# Designing a minibinder against a virion structural protein

The target is a virion structural protein, possibly a single domain of it.

Target sequence: MATNFKNALGTCGTAQAVAYTAPAGRGTVITSATFCNITDNSTPNVSVSVTSGGVTKHVLFKAMVPANGTLTLKPEAQIVLKPGDTLNVQASAAAAIDYVISATEL

Starting binder sequence: SLEIDLSGIKSEEALEELIRRVREAFAELGSLEEKRELAERILKSLAENRKGPAGYYFRFQKEYFPQNSNKFSSSELEQFAENAIESAEEAQ

Backbone model:
Amino acid sequence: MATNFKNALGTCGTAQAVAYTAPAGRGTVITSATFCNITDNSTPNVSVSVTSGGVTKHVLFKAMVPANGTLTLKPEAQIVLKPGDTLNVQASAAAAIDYVISATEL
Amino acid sequence: SLEIDLSGIKSEEALEELIRRVREAFAELGSLEEKRELAERILKSLAENRKGPAGYYFRFQKEYFPQNSNKFSSSELEQFAENAIESAEEAQ
């Protein structure tokens, strides 16, 4: 079965929302996730979580991102998603944090 | 000085009391540098009791905070420390 390389792009809202859903029939490794504060004068925070089997646990909780700064989760985080698991994002302010998620589906 | 020990935190009231004491500790400091050092000390204390996958957040923050803390204001440094404590309690 061929390895699939995937990206998910978006802007965090103030409610927890799914940014990536692992597809049926494949395991997924999140290889990187970046969170860029696109404001000049605020310091919003971002929370990142995984939902699996109805249970949600955080990878990052209220991590503050300085103005014009970027927070990057790297491969050593080894976020693994089973089919149907989700990676979720949430920021403390709307229109403030853009995300780029990179994944490998096996 | 302030020592962070989550092992005795059994209630929301105990967590709120810890947060209040953290706020008091920050309020007693007069310089941004002292506040930055306190925030870093709190983060390191939280990280020392975290191993394996559950501890990733604090290991990440230990690398992230020193490289970015010069961009935080006094109130943001205090909020960072409070967020870290809340995150450690959530991870338990």
């Amino acid at each position: 079965m061929a390895t699939n390389f995937k990206n998910a792009l978006g802007t965090c809202g103030t409610a927890q929302a799914v940014a990536y859903t692992a597809p049926a029939g494949r395991g997924t490794v999140i290889t990187s996730a970046t969170f860029c504060n696109i404001t000049d004068n605020s310091t919003p925070n971002v929370s990142v979580s995984v939902t699996s089997g109805g249970v949600t646990k955080h990878v990052l909780f209220k991590a503050m991102v300085p103005a014009n700064g970027t927070l990057t989760l790297k491969p050593e985080a080894q976020i693994v998603l089973k089919p149907g698991d989700t990676l979720n994002v949430q920021a403390s302010a709307a229109a403030a944090i853009d995300y780029v998620i990179s994944a490998t589906e096996l | 000085s302030l020592e962070i020990d989550l092992s005795g935190i059994k209630s929301e009231e105990a967590l709120e009391e810890l947060i209040r004491r953290v706020r008091e500790a920050f309020a007693e400091l007069g310089s941004l540098e002292e506040k930055r050092e306190l925030a870093e000390r709190i983060l390191k204390s939280l990280a020392e009791n975290r191993k394996g996958p559950a501890g990733y957040y604090f290991r990440f923050q230990k690398e992230y905070f020193p490289q970015n803390s010069n961009k935080f204001s006094s109130s943001e440094l205090e909020q960072f420390a409070e967020n870290a404590i809340e995150s450690a309690e959530e991870a338990q």

All structures and effects described here come from computational prediction, and real binding may differ.

## Helix 4 and the loop before it

The first variant carries S87G, in binder helix 4, where the serine rests against target F61. Computationally, it binds far more favorably than the starting design. The glycine only grazes F61, but binder E86 now lies against that ring. Removing the small polar side chain may let the helix settle more comfortably there. This variant becomes the reference, the best design so far, on which further replacements are made.

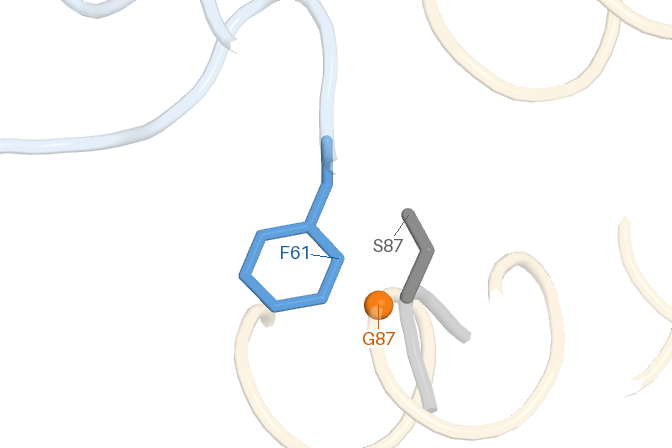
S87G beside target F61, with the old side chain in gray, the new one in orange and target residues in blue. The close-ups each come from a single predicted structure, whose polar contacts are dashed; the discussion ignores those that don't recur across predictions.

F72Y adds a hydroxyl to a binder loop residue that touches target T43, M64 and P66. The variant looks like a much worse binder than the reference in the prediction. The tyrosine keeps only P66, while binder Y56 gains contact with target L73. This largely nonpolar patch probably accommodates a plain ring more easily than one with a polar tip.

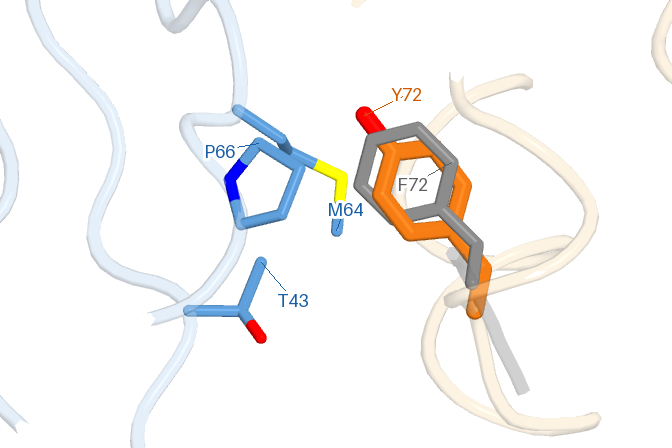
F72Y with target T43, M64 and P66.

Q79E+E90H changes two helix 4 residues: Q79 lies against target M64, and E90 touches target F61 and hydrogen-bonds to target H58. The likely effect is that binding gets weaker. Both new side chains keep the nonpolar contacts, but the bond to H58 disappears. That loss could matter, as could placing a charge beside methionine, and the pair does not separate them.

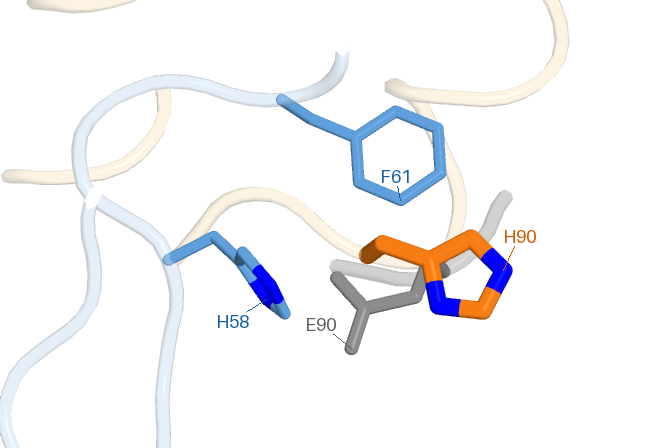
E90H with target H58 and F61.

## Around target M64

Y64F removes the hydroxyl from a binder helix 3 tyrosine that hydrogen-bonds to the backbone of target M64 and leans on target L71. With this replacement, the complex is expected to be far less stable. The variant cannot be placed on the target with confidence. Since only the hydroxyl differs, its backbone bond probably helps fix the binder's position.

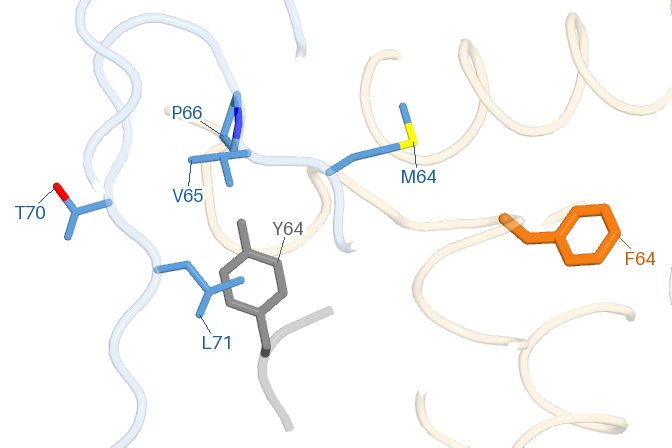
Y64F laid onto the reference pose, with target M64, V65, P66, T70 and L71.

Y64V puts a short, branched side chain in place of the same tyrosine. Computationally, this variant binds far less favorably than the reference. Again, no reliable arrangement emerges. Valine cannot supply the side-chain hydrogen bond to target M64 and has less reach toward L71, so the reference keeps Y64.

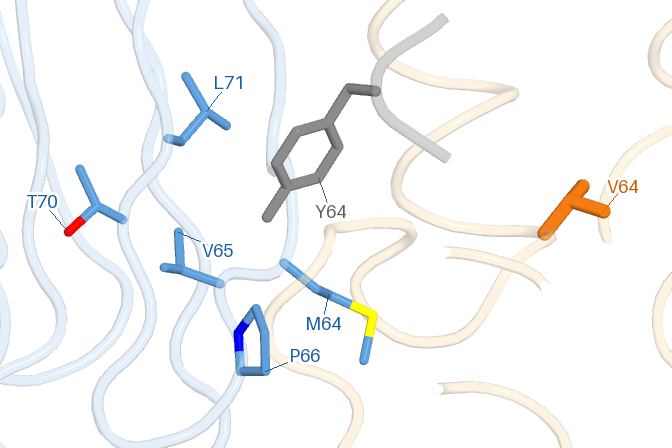
Y64V laid onto the reference pose, with target M64, V65, P66, T70 and L71.

F80L+E90Q replaces the helix 4 ring that covers target M64, along with the glutamate that meets target H58 and F61. The variant looks like a worse binder in the model. Leucine still touches M64 and glutamine still touches F61, but the H58 bond is gone. Thinner coverage of the methionine, the missing bond or both could be responsible.

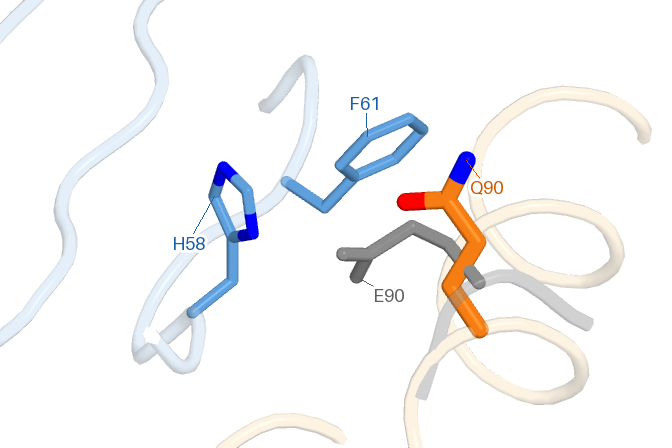
E90Q with target H58 and F61.

Y56F+F72W alters two binder aromatics: Y56 in helix 3 lies against target V59, E76 and A77, and F72 against target T43, M64 and P66. The likely effect is that binding gets much weaker. The prediction settles on no dependable pose. Tryptophan may be too bulky for the loop site, or the hydroxyl at binder position 56 may be needed.

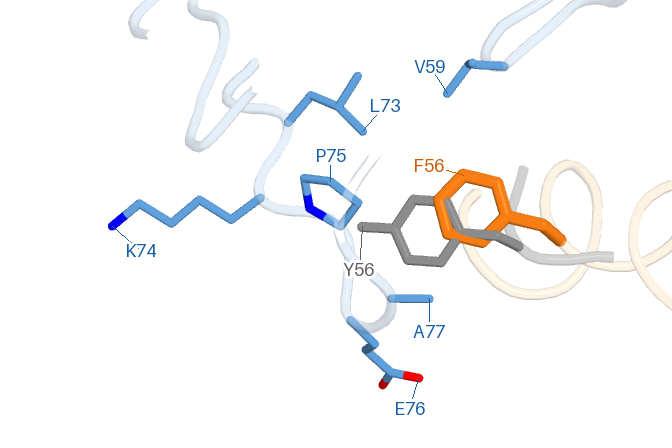
Y56F with target V59, L73, K74, P75, E76 and A77.

F80M, on its own, exchanges the binder ring over target M64 for a flexible, sulfur-containing chain. The complex is expected to be less stable. Methionine still touches M64, so the contacts alone do not explain the decline. In this version of the binder, a rigid ring may simply fit better.

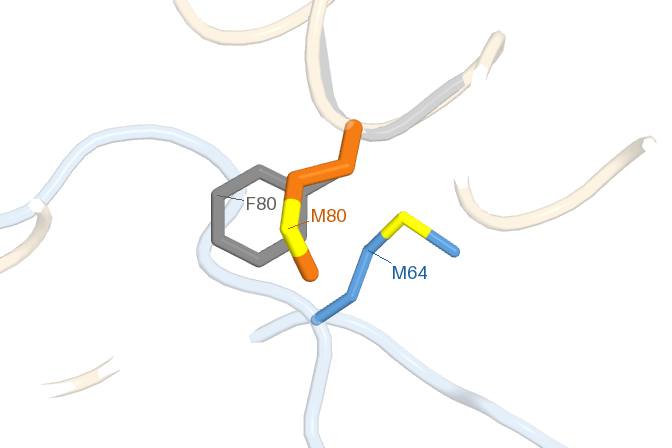
F80M with target M64.

## The target's strands and the F61 loop

F60I+E90T replaces binder F60, which spans target L60, L71, T72 and L73 from helix 3, and binder E90, beside target H58 and F61. Computationally, the variant binds far less favorably than the reference. Isoleucine reaches only L60 and L73, and threonine keeps F61 without bonding to H58. Poorer coverage of the leucine patch is a plausible cause, although the two replacements share the result.

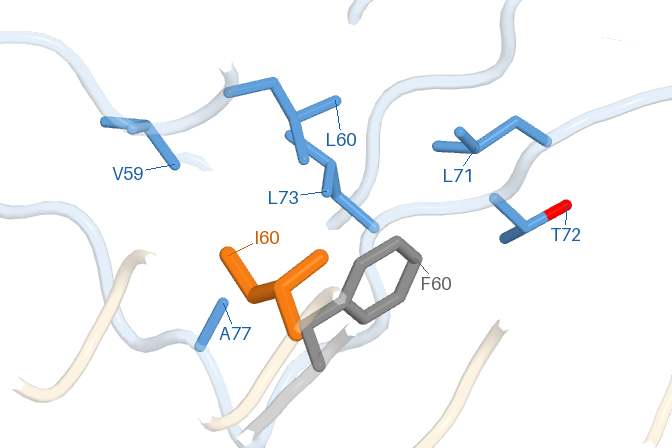
F60I with target V59, L60, L71, T72, L73 and A77.

Q79N+E86I shortens the binder glutamine on target M64 and removes a glutamate that touches target F61 and forms a salt bridge with target K62. The variant looks like a much worse binder in the prediction. Its position on the target is uncertain. Isoleucine cannot pair with lysine's charge, and asparagine may fall short of M64; either could loosen helix 4.

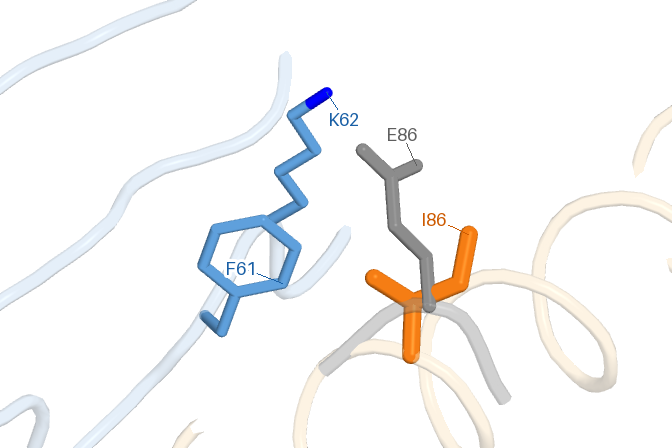
E86I with target F61 and K62.

In Y57N+E90V, the outgoing helix 3 tyrosine touches target V59, L60 and F61 and hydrogen-bonds to the F61 backbone, while E90 again has its H58 and F61 contacts. The likely effect is that binding gets stronger, and this variant becomes the reference. Asparagine keeps L60, F61 and the backbone bond, and valine offers F61 a nonpolar neighbor. Binder Q61 now also bonds to the F61 backbone and touches target A63, while binder E86 lies against target K62. The smaller side chains may allow a closer fit, though neither earns the credit alone. The H58 bond is evidently dispensable here.

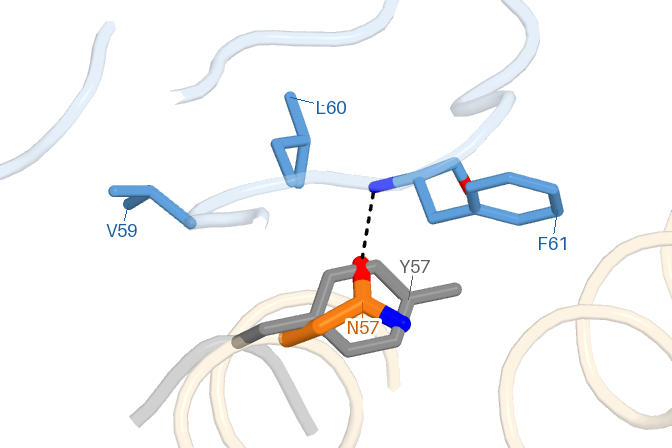
Y57N with target V59, L60 and F61.

F60W+F72Y enlarges the binder ring on target L60, L71, T72 and L73 and adds a hydroxyl to the one on target T43, M64 and P66. The complex is expected to be far less stable. Tryptophan retains only L60, and tyrosine bonds to the M64 backbone but leaves T43. Several side-chain contacts also vanish: binder N57 with target F61, Q61 with A63, and E86 with K62. The larger rings may prop the surfaces apart, but F72Y was already costly alone, so the share of F60W is unclear.

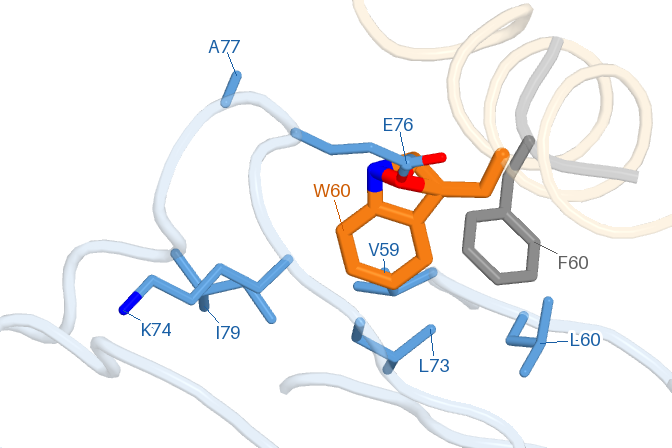
F60W with target V59, L60, L73, K74, E76, A77 and I79.

## Helix 4 from end to end

E76D+F80M shortens binder E76, which hydrogen-bonds to target T43 and touches T43 and M64, and replaces the nearby ring on M64. Computationally, the variant binds more favorably, and it becomes the reference. Both positions keep their contacts, and binder N57 gains a backbone-to-backbone hydrogen bond with target V59. Perhaps a shorter acid and a flexible methionine let the binder sit closer. F80M alone was unfavorable in an earlier reference, so its effect may depend on its neighbors, or E76D may outweigh it.

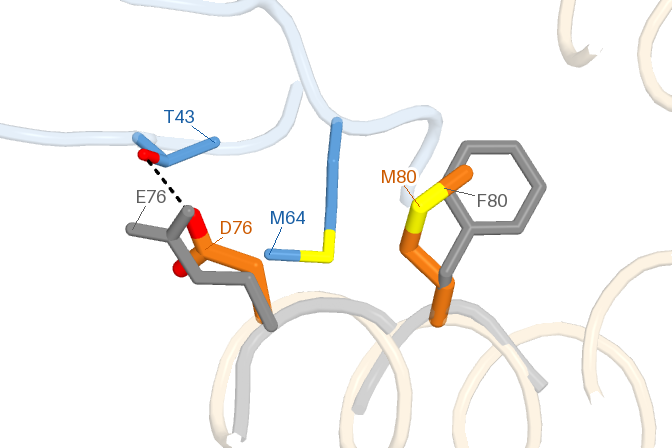
E76D+F80M with target T43 and M64.

Q79W places a large indole where the binder glutamine rests on target M64. The variant looks like a much worse binder in the model. No trustworthy complex emerges. With several binder side chains already gathered around M64, there is probably too little room for tryptophan.

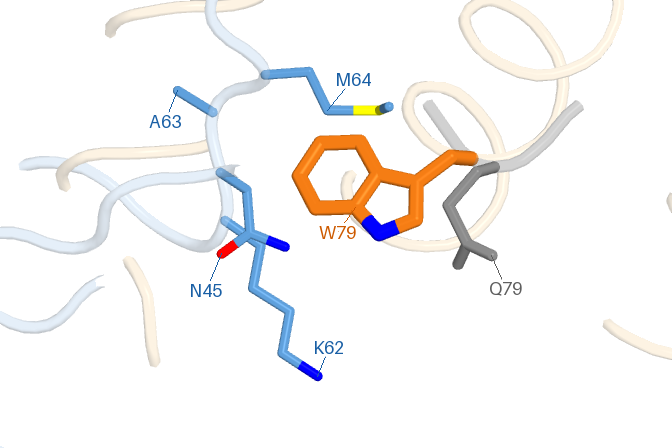
Q79W laid onto the reference pose, with target N45, K62, A63 and M64.

A91M lengthens a residue at the end of helix 4 that has no consistent target contact. The likely effect is that binding gets neither stronger nor weaker, so the reference stands. Methionine reaches target H58, and binder Y56 gains target L73. However, binder N57 loses its bond to target V59, and binder Y64 switches its backbone partner from target M64 to T70. Gains and losses appear to cancel.

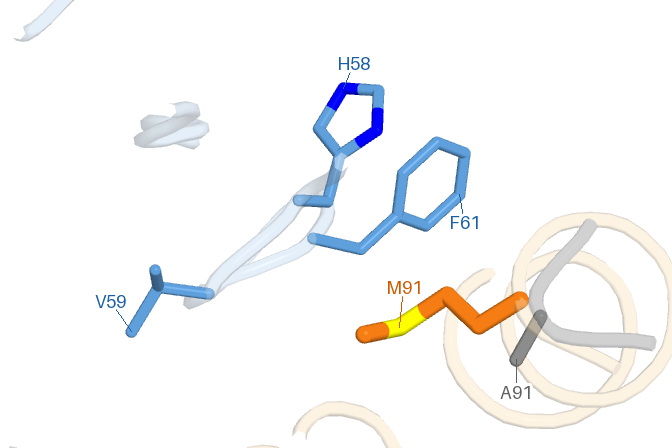
A91M with target H58, V59 and F61.

## Helix 3 and the adjoining loop

Y56V+Q61E replaces two binder hydrogen-bonding residues. Y56 now bonds to the backbone of target K74 while touching V59, E76 and A77, and Q61 bonds to the backbone of target F61 while touching A63. The complex is expected to be far less stable. Valine keeps only V59, glutamate makes no lasting contact, and the binder shifts, with N57 losing target L60 and its bonds to V59 and F61. Neither new side chain can normally donate a hydrogen bond, which may help explain the slippage.

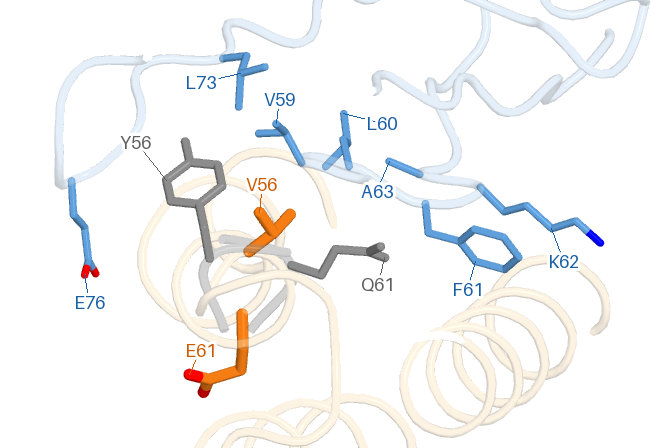
Y56V+Q61E with target V59, L60, F61, K62, A63, L73 and E76.

F60Y+Y64F moves a hydroxyl between binder rings: F60 covers target L60, L71 and T72, and Y64 touches L71 and bonds to the target M64 backbone. Computationally, the variant binds less favorably than the reference. Y60 takes over the M64 bond and touches A63 and L71, while F64 lies against P66 and L71. The binder moves, bringing its P53 against target H58 and V59 and its R59 into a salt bridge with target E76. In exchange, binder Y56 loses target K74 and E76, and N57 loses its V59 bond. The M64 bond apparently can come from another position, but at the price of a poorer alignment.

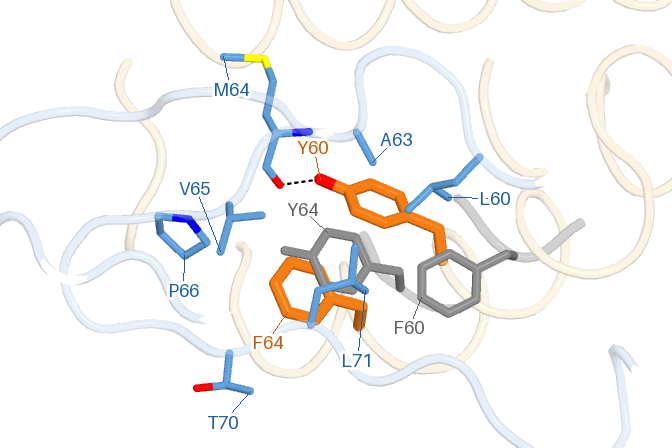
F60Y+Y64F with target L60, A63, M64, V65, P66, T70 and L71.

Y56W+N83L replaces the tyrosine that meets target V59, K74, E76 and A77, plus a helix 4 asparagine that touches target K62 and bonds to its backbone. The variant looks like a much worse binder in the prediction. Tryptophan adds target P75, leucine adds M64, and binder R59 pairs with target E76. Yet the backbone bonds to K74 and K62 are lost, as is the one from binder N57 to V59. The added contact seems a poor substitute for these bonds.

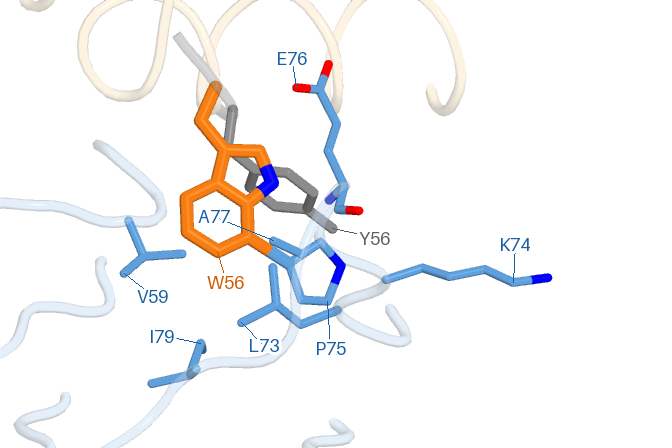
Y56W with target V59, L73, K74, P75, E76, A77 and I79.

F72Y returns alone in the current reference, where the binder phenylalanine still touches target T43, M64 and P66. The likely effect is that binding gets much weaker. This time tyrosine keeps those neighbors and bonds to the M64 backbone. Binder Y64 loses its own bond there and gains contact with P66, and binder N57 loses its V59 bond. The added hydroxyl appears to compete with an existing anchor.

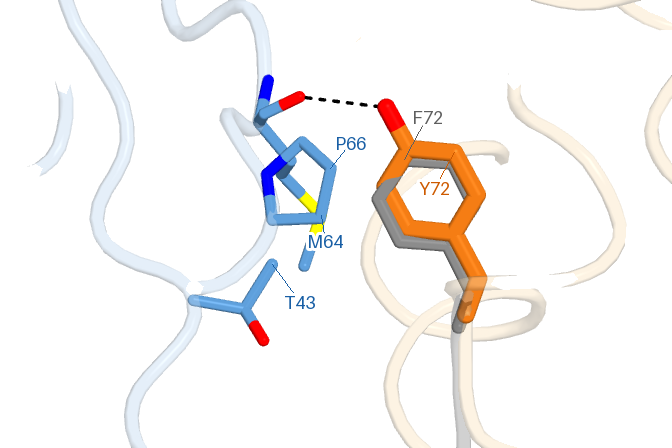
F72Y with target T43, M64 and P66.

## The whole interface

The best design overall carries Y57N+E76D+F80M+S87G+E90V. It is predicted to bind far better than the starting design, with a confidently modelled interface.

Final binder sequence: SLEIDLSGIKSEEALEELIRRVREAFAELGSLEEKRELAERILKSLAENRKGPAGYNFRFQKEYFPQNSNKFSSSDLEQMAENAIEGAEVAQ

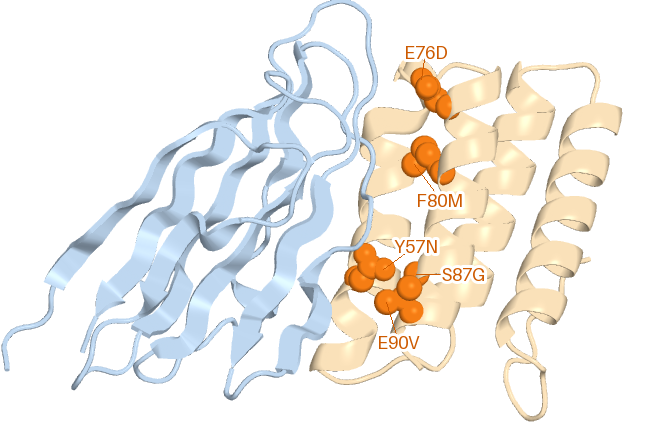
The whole final complex, with the target in pale blue, the binder in pale orange and side chains that differ from the start as orange spheres.

The predictions favor a binder that hydrogen-bonds to the target's exposed backbone while covering the nonpolar side chains beside it. In helix 3, that means tyrosine at 56 for target K74, asparagine at 57 and glutamine at 61 along target V59 to F61, and tyrosine at 64 for target M64. Phenylalanine is favored at binder position 60, over target L60 and L71, and at 72, against target T43, M64 and P66.

In helix 4, the predictions favor modest side chains: D76 bonding to target T43, Q79 and M80 against target M64, N83 and E86 engaging the backbone and charge of target K62, and G87 and V90 beside target F61. Apart from G87, the adopted replacements arrived in pairs and are best treated that way.

The predictions argue against removing the hydroxyl at binder position 64, adding one at 72, or putting tryptophan at 79. Paired variants also caution against tryptophan at 56, 60 or 72, smaller side chains at 56 or 60, and nonpolar ones at 83 or 86. Extra contact is not favored when it costs the existing backbone bonds.